# Editing a minibinder against an ester cyclase

The target is an ester cyclase from a Chloroflexota bacterium.

Target sequence: MSEQENIKIARQYTENLSKHTNDANRTLLADDVRTDASGERQAMNKDQTLMYNERFLSAFPDLHFDVKDIIAQGDHVVTTWVASGTHTKPLSLPGGGSLPATNRKASVPGVTVATIRNNKITHQMITWDQVSFLMQLGLMTEQDLMAMARR

Starting binder: MRRSRREREEAERRAEELLEVFELQAENYLRVARTVVKFAEDGGMDDSIAEKTLRKIRETGSGMGPVLERLIEELE

A model of the two together, with the target as the first chain:
């Protein structure tokens, strides 16, 4: 399997998010995929990964990923990006309920480290600046963070 | 005016919720970093690519920067 083909898969996955065609990502994920993402306590399976993406896509109808770099070596692909959008729809929470639209913009950096085998993503780890995200939406303040840091 | 018992309990609950958010982000951050180091140790990723990746992962922790800067200023 070529590194160039793995770059194409990683790029397509991210483009599908920006185009809001996340259903197409079902074909890029292995049936036994494991996804680890910021803010999620447990690794996600395939359906959970697609639902994770949909939570943000539905809350941010203008969500866009600016891909900064894609580096492939062997089965591994590292994608660095900045995700941005405006929070104009309710954001579903993992435990149920939702956060009403704040109408605020957010822009946060992120990194995806993926393993791709047989043209499918078999494992991905996504880390992104969730603290900055919450602050930009007004859901967490510097006062809250200072109180937490002093504990 | 002093906070009521209800207000104190709500503040404590909010602080615990915020700490959990921070802990979950820190745990994910460390797992991703450890995985990148393991790929390099196992020969699946060159050290230069792993280093570049770790520097980018570091950038995802920047949300705490403003808090740390304010605390540093208060100590100086």
């Amino acid at each position: 399997m070529s590194e160039q083909e793995n770059i194409k898969i990683a790029r397509q996955y991210t483009e599908n998010l920006s185009k809001h065609t996340n259903d197409a990502n079902r074909t890029l994920l292995a049936d036994d995929v494991r996804t680890d993402a910021s803010g999620e306590r447990q690794a996600m399976n395939k359906d959970q990964t697609l639902m994770y993406n949909e939570r943000f896509l539905s809350a941010f109808p203008d969500l866009h990923f600016d891909v900064k770099d894609i580096i492939a070596q062997g089965d591994h692909v590292v994608t660095t990006w900045v995700a941005s959008g405006t929070h104009t729809k309710p954001l579903s929470l993992p435990g149920g309920g939702s956060l009403p639209a704040t109408n605020r913009k957010a822009s946060v950096p992120g990194v995806t480290v993926a393993t791709i085998r047989n043209n499918k993503i078999t494992h991905q780890m996504i880390t992104w600046d969730q603290v900055s995200f919450l602050m930009q939406l007004g859901l967490m303040t510097e006062q809250d963070l200072m109180a937490m840091a002093r504990r | 005016m002093r906070r009521s018992r209800r207000e104190r309990e709500e503040a404590e609950r909010r602080a615990e919720e915020l700490l959990e958010v921070f802990e979950l982000q820190a745990e994910n951050y460390l797992r991703v970093a450890r995985t990148v180091v393991k790929f390099a140790e196992d020969g699946g990723m060159d050290d230069s690519i792993a280093e570049k990746t770790l520097r980018k992962i570091r950038e995802t922790g920047s949300g705490m920067g403003p808090v740390l800067e304010r605390l540093i200023e208060e100590l100086e």

All structures and changes in binding described here are computed predictions, and none has been checked by measurement.

## G44E and R70F

What happens with G44E in the binder's loop and R70F in its second helix? The pair is predicted to improve binding and is carried forward. Glu44 hydrogen-bonds to the target's His76, which glycine only grazed. Arg70 lay against the target's Met146, while Phe70 also covers Glu142 and Leu145. That largely greasy patch plausibly suits a ring, but either edit could explain the gain.

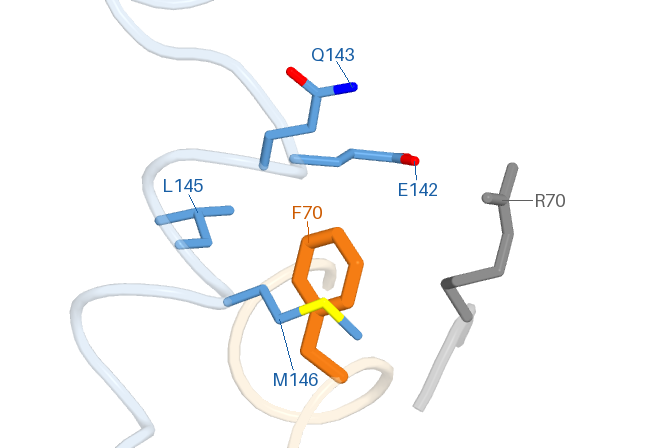
R70F near the target's Glu142, Leu145 and Met146, with the old binder overlaid on the new pose (old side chain gray, new orange, target blue). These views use one predicted model apiece and draw its polar contacts as dashes; the discussion ignores those that don't recur across predictions.

## N28S and Y29F

How do N28S and Y29F fare in the first helix? This variant ranks lower and is dropped. Asn28 hydrogen-bonded to the target's Ser38, Thr127 and Ile126 backbone, whereas the shorter serine reaches only Ser38. Either ring at position 29 merely brushes Thr127. Lost reach may matter, though neither edit is tested alone.

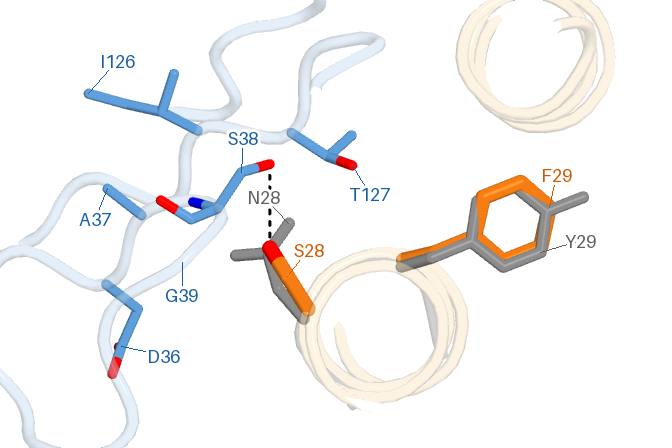
N28S and Y29F near the target's Ser38, Ile126 and Thr127.

## V21I and F70S

What about V21I with F70S? The ranking holds steady, and neither edit is kept. Isoleucine rests on the target's Gln130 and Leu134, as valine did. Ser70 gives up the ring's packing, which suggests that Phe70 is not essential.

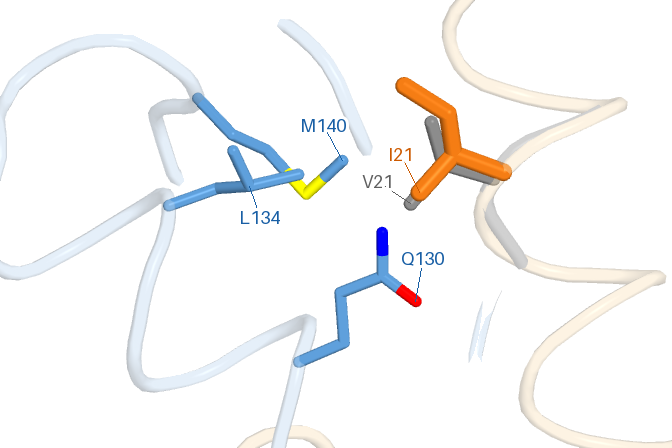
V21I beside the target's Gln130, Leu134 and Met140.

## E20N and F22L

Do E20N and F22L change anything in the first helix? They are predicted to be harmless but are not adopted. Asn20 hydrogen-bonds to the target's Arg41, which glutamate hardly reached. Position 22 trades the target's Met148 for Val131, one hydrophobic partner for another.

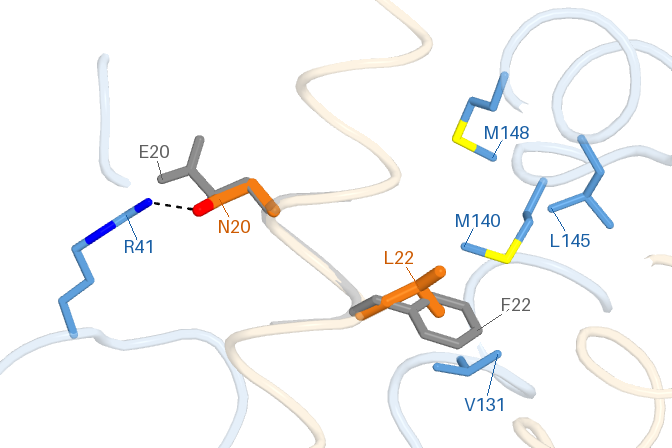
F22L and E20N near the target's Arg41, Val131 and Met148.

## E20N and F70M

And if E20N accompanies F70M? The variant ranks level with the best design so far, which stays. This time Asn20 finds no lasting partner, so its bond to the target's Arg41 looks unreliable. Met70 retains only the target's Leu145 from the patch under the ring.

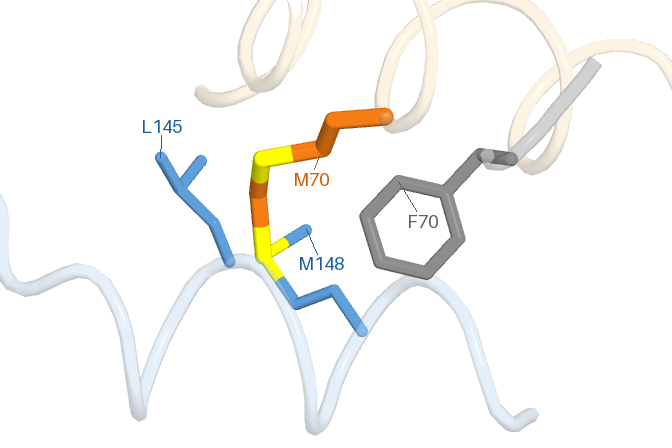
F70M near the target's Leu145 and Met148, with the old binder overlaid on the new pose.

## M45L, T60A and L75A

What follows from M45L in the loop with T60A and L75A in the second helix? Together they are expected to help, and all are kept. Leu45 settles against the target's His76, which methionine only skimmed. Ala60 loses threonine's hydrogen bond to the target's Thr127 but still lies against Thr127 and Trp128, and its backbone now bonds to that of Asp129. A smaller side chain may let the backbones approach, though the credit cannot be divided. Position 75 makes no lasting contact either way.

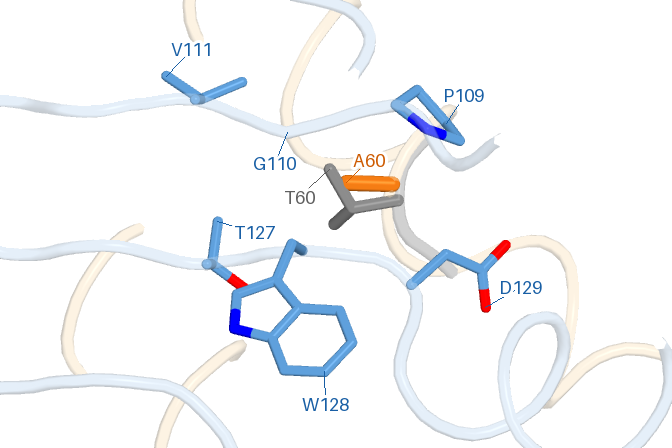
T60A beside the target's Thr127, Trp128 and Asp129.

## L18I, F39L and P66L

How does the combination of L18I, F39L and P66L compare? It ranks about the same and is set aside. Ile18 keeps the target's Met140 and Asp144 but loses Met148. Leu39 meets the target's His76 as phenylalanine did, and Leu66 loses proline's contact with Glu142.

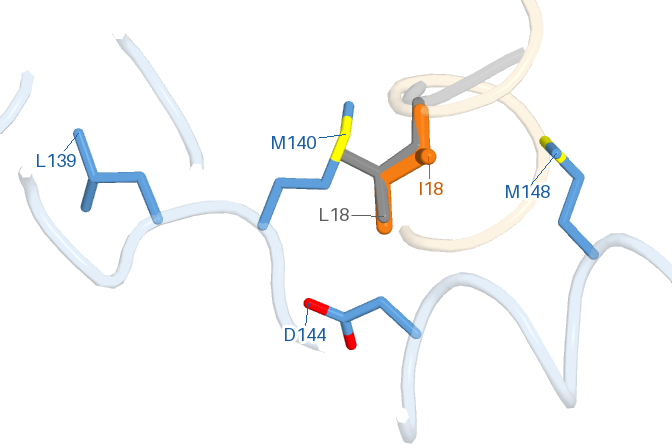
L18I near the target's Met140, Asp144 and Met148.

## Q25A and D46S

What comes of shortening side chains through Q25A and D46S? Predicted binding is essentially unchanged, and the edits are left behind. Alanine cannot make Gln25's hydrogen bonds to the target's backbone at Trp128 and Gln130. Loop residue 46 loses its side-chain bond to the target's Gln73 but keeps its backbone bond. Those side-chain bonds appear dispensable.

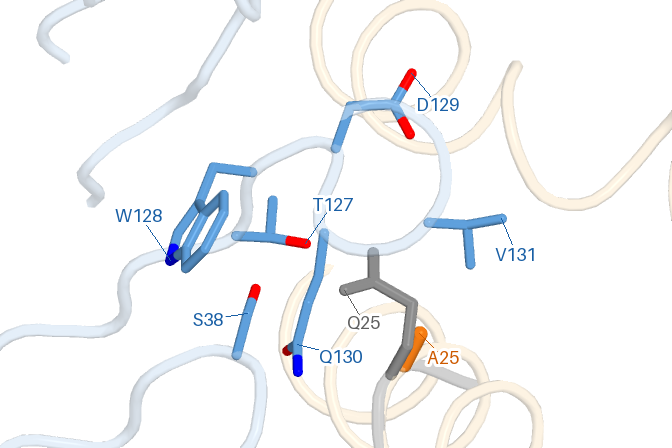
Q25A near the target's Trp128, Gln130 and Val131.

## L45Q and F70Y

What do L45Q and F70Y do? They are predicted to impair binding severely and are discarded. Leu45 lay against the target's His76, and Phe70 against Met146 and Arg150 in the current model. Both edits add polarity, but the variant has no trustworthy pose, so contacts cannot explain the drop.

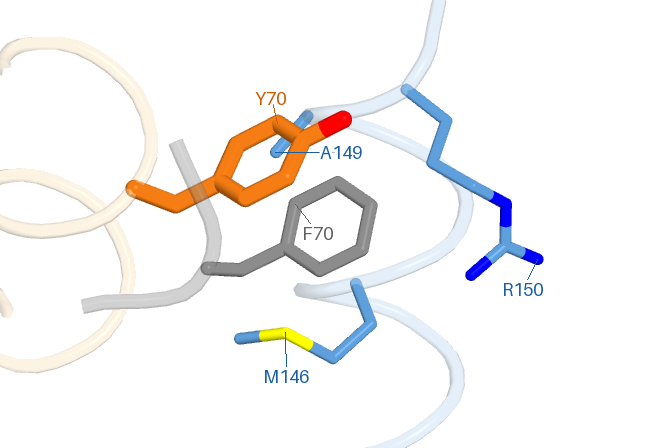
F70Y with the target's Met146, Ala149 and Arg150.

## L24F and E74M

Where do L24F and E74M, in opposite helices, leave the design? It ranks worse, so neither stays. Leu24 fitted against Gly39 and Arg41 in a target loop, while phenylalanine keeps only Arg41. Perhaps the rigid ring fits less well, although Met74, which like Glu74 has no lasting target contact, could contribute.

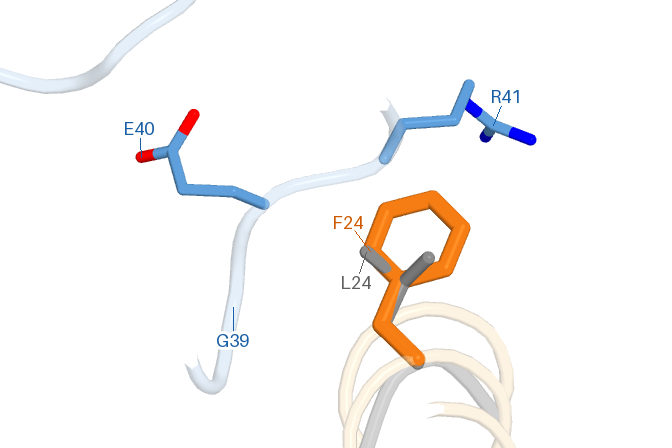
L24F beside the target's Gly39, Glu40 and Arg41.

## A11E and E16D

What is the effect of A11E and E16D, early in the first helix? The pair is predicted to be helpful and joins the best design so far. Where alanine had no partner, Glu11 touches the target's Ala147 and forms a salt bridge with Arg150. Asp16 preserves glutamate's salt bridge to Arg151. Acidic side chains plausibly complement this positively charged end of the target.

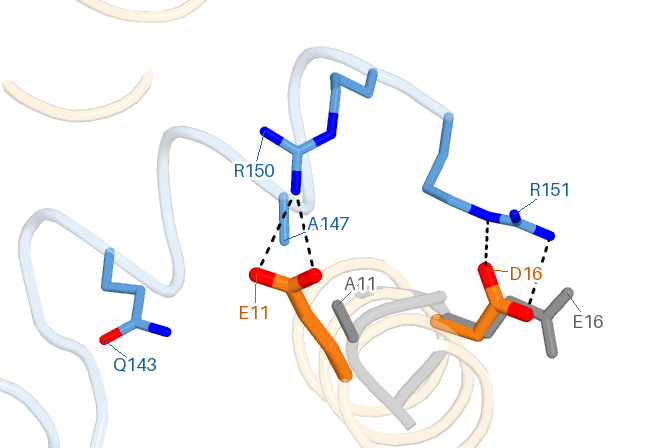
A11E and E16D near the target's Ala147, Arg150 and Arg151.

## R31K and S62A

Do R31K and S62A shift the ranking? It scarcely moves, and they are not retained. Lys31 maintains the salt bridge to the target's Asp36 and adds packing against Met125, so either positive residue seems to serve. In the second helix, Ala62 lacks the hydroxyl that bonded to the target's Asp129.

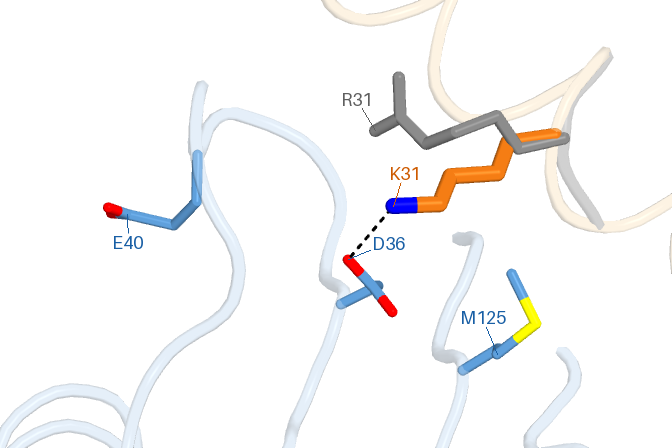
R31K near the target's Asp36 and Met125.

## T53K and E59R

What if T53K and E59R add positive charge to the second helix? The variant ranks far lower and is rejected. Thr53 simply rested on the target's Val78. Lys53 adds a salt bridge to Asp69, packing on Ile71, and hydrogen bonds to Thr80 and the Val78 backbone. Position 59 remains marginal. Meanwhile the binder's Asn28 and Arg31 lose their bonds to the target's Asp36, so the long lysine may gain local contacts by disturbing the wider fit.

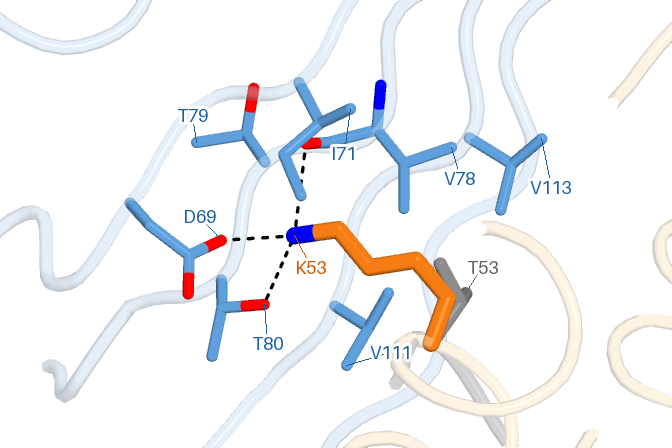
T53K among the target's Asp69, Ile71, Val78 and Thr80.

## N28M and E73R

How are N28M and E73R received? They are expected neither to help nor to hurt, and are passed over. Met28 replaces asparagine's hydrogen bonds with packing against the target's Asp36, Ala37, Ser38 and Met125, which may compensate. Position 73, in the second helix, has no lasting contact before or after.

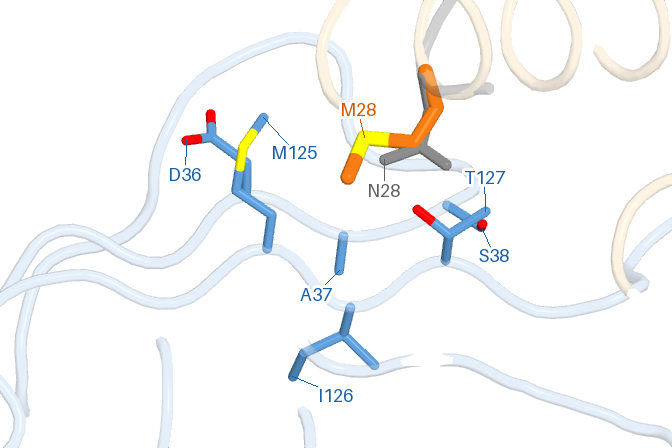
N28M near the target's Asp36, Ala37, Ser38 and Met125.

## D16N and L18A

What results from D16N with L18A? The variant ranks much the same, leaving the best design so far in place. Asn16 exchanges the salt bridge to the target's Arg151 for a hydrogen bond. Ala18 still touches the target's Met140, Asp144 and Met148, suggesting that bulk is optional here.

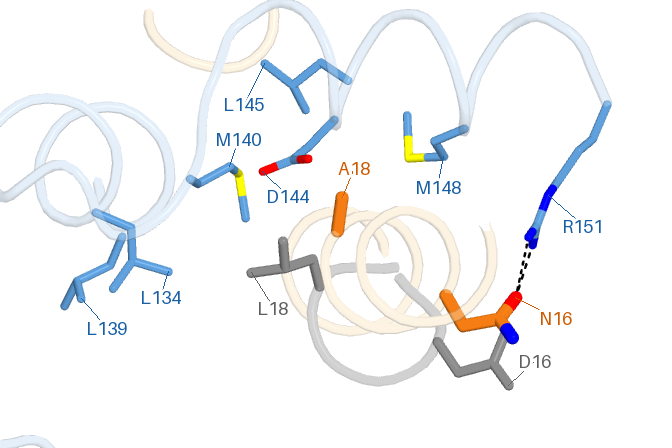
L18A and D16N near the target's Met140, Asp144, Met148 and Arg151.

## N28K and F39L

What about N28K alongside F39L? They are predicted to be neutral and are not taken up. Lys28 leaves the target's Ser38 and Thr127 for a salt bridge with Asp36 and a bond to the Glu40 backbone. Leu39 again preserves the His76 contact. Position 28 seems to accept different chemistries if the side chain has enough reach.

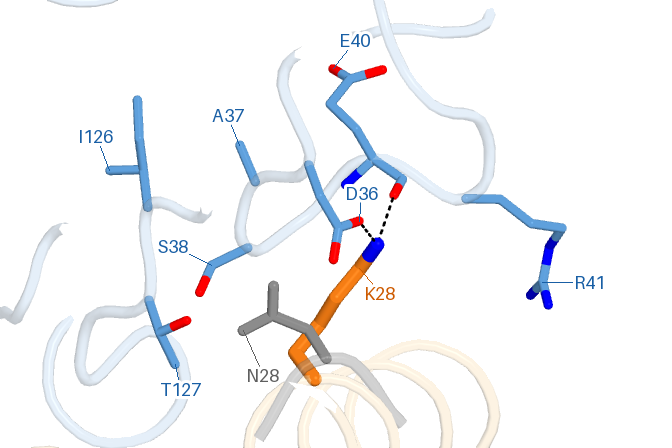
N28K near the target's Asp36, Ala37 and Glu40.

## R14M and A60Y

How do R14M and A60Y perform? The pair is expected to hurt and is dropped. Met14 loses arginine's salt bridge to the target's Asp144 and hydrogen bond to the Leu139 backbone. Tyr60 lies across the target's Thr80, Pro109, Gly110 and Val111, giving up alanine's backbone bond to Asp129. Either the lost charge or the added bulk could be responsible.

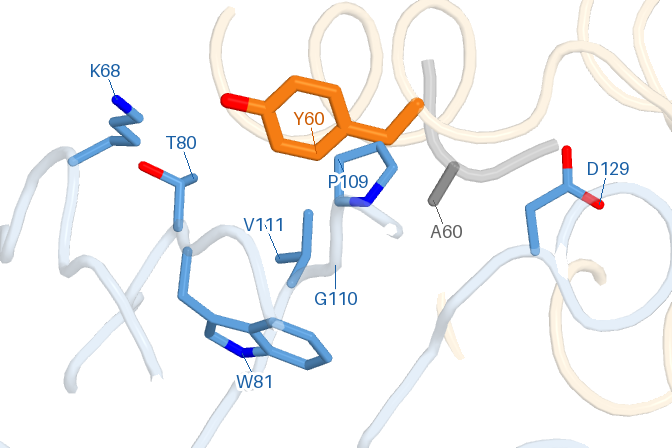
A60Y near the target's Thr80, Pro109, Gly110 and Val111.

## F39L and G61N

What happens when F39L is paired with G61N in the second helix? This variant ranks higher, and both edits are kept. Leu39 holds the same contact with the target's His76. Asn61 hydrogen-bonds to the target's Thr127, where glycine offered nothing, and the binder's Ala60 shifts toward Gly110. Since F39L appeared in earlier neutral variants, Asn61 is the likelier contributor, though it is never tested alone.

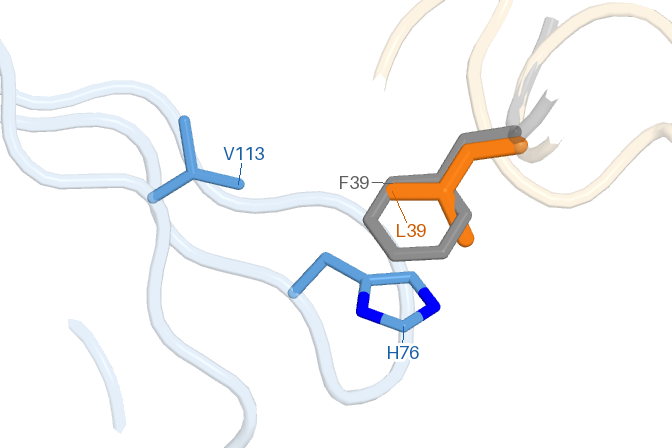
F39L beside the target's His76 and Val113.

## The resulting design

The best design overall carries A11E, E16D, F39L, G44E, M45L, T60A, G61N, R70F and L75A. It ranks far above the start, and its interface is predicted with confidence.

Final binder: MRRSRREREEEERRADELLEVFELQAENYLRVARTVVKLAEDGELDDSIAEKTLRKIREANSGMGPVLEFLIEEAE

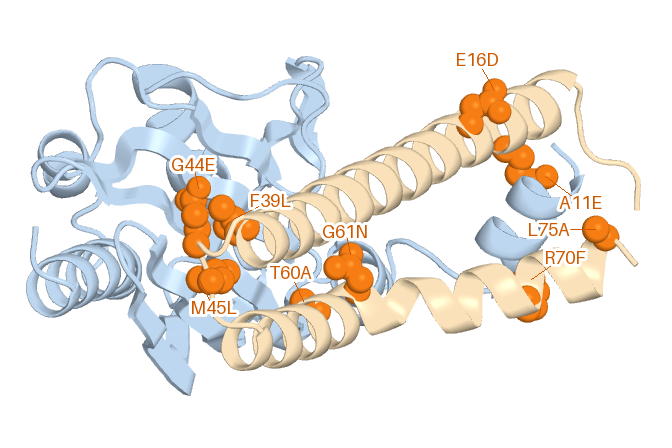
The final complex, with the target pale blue, the binder pale orange and side chains that differ from the start as orange spheres.

## What this target wants

The predictions favor complementary charges along the binder's first helix: Arg14 facing the target's Asp144, a positive residue at 31 facing Asp36, and acids near Arg150 and Arg151. In the final model Glu12 and Asp16 pair with Arg151, although Glu11's bridge does not persist. Hydrophobic binder residues 18, 19, 21, 67, 70 and 71 cover the target's Leu134, Met140, Leu145, Met146 and Met148, with latitude in size at 18 and 70.

Against the target's strands, the predictions favor hydrogen bonding from Asn28 and Asn61 to Thr127, though methionine and lysine are tolerated at 28. They also favor compact side chains at binder positions 53 and 60, and Glu44 with a hydrophobic residue at 39 beside the target's His76.

The predictions argue against the pairs L45Q with F70Y and T53K with E59R most strongly, and also against N28S with Y29F, L24F with E74M, and R14M with A60Y. Because these edits came together, the warning applies to each pair, and new local contacts are no guarantee of better predicted binding.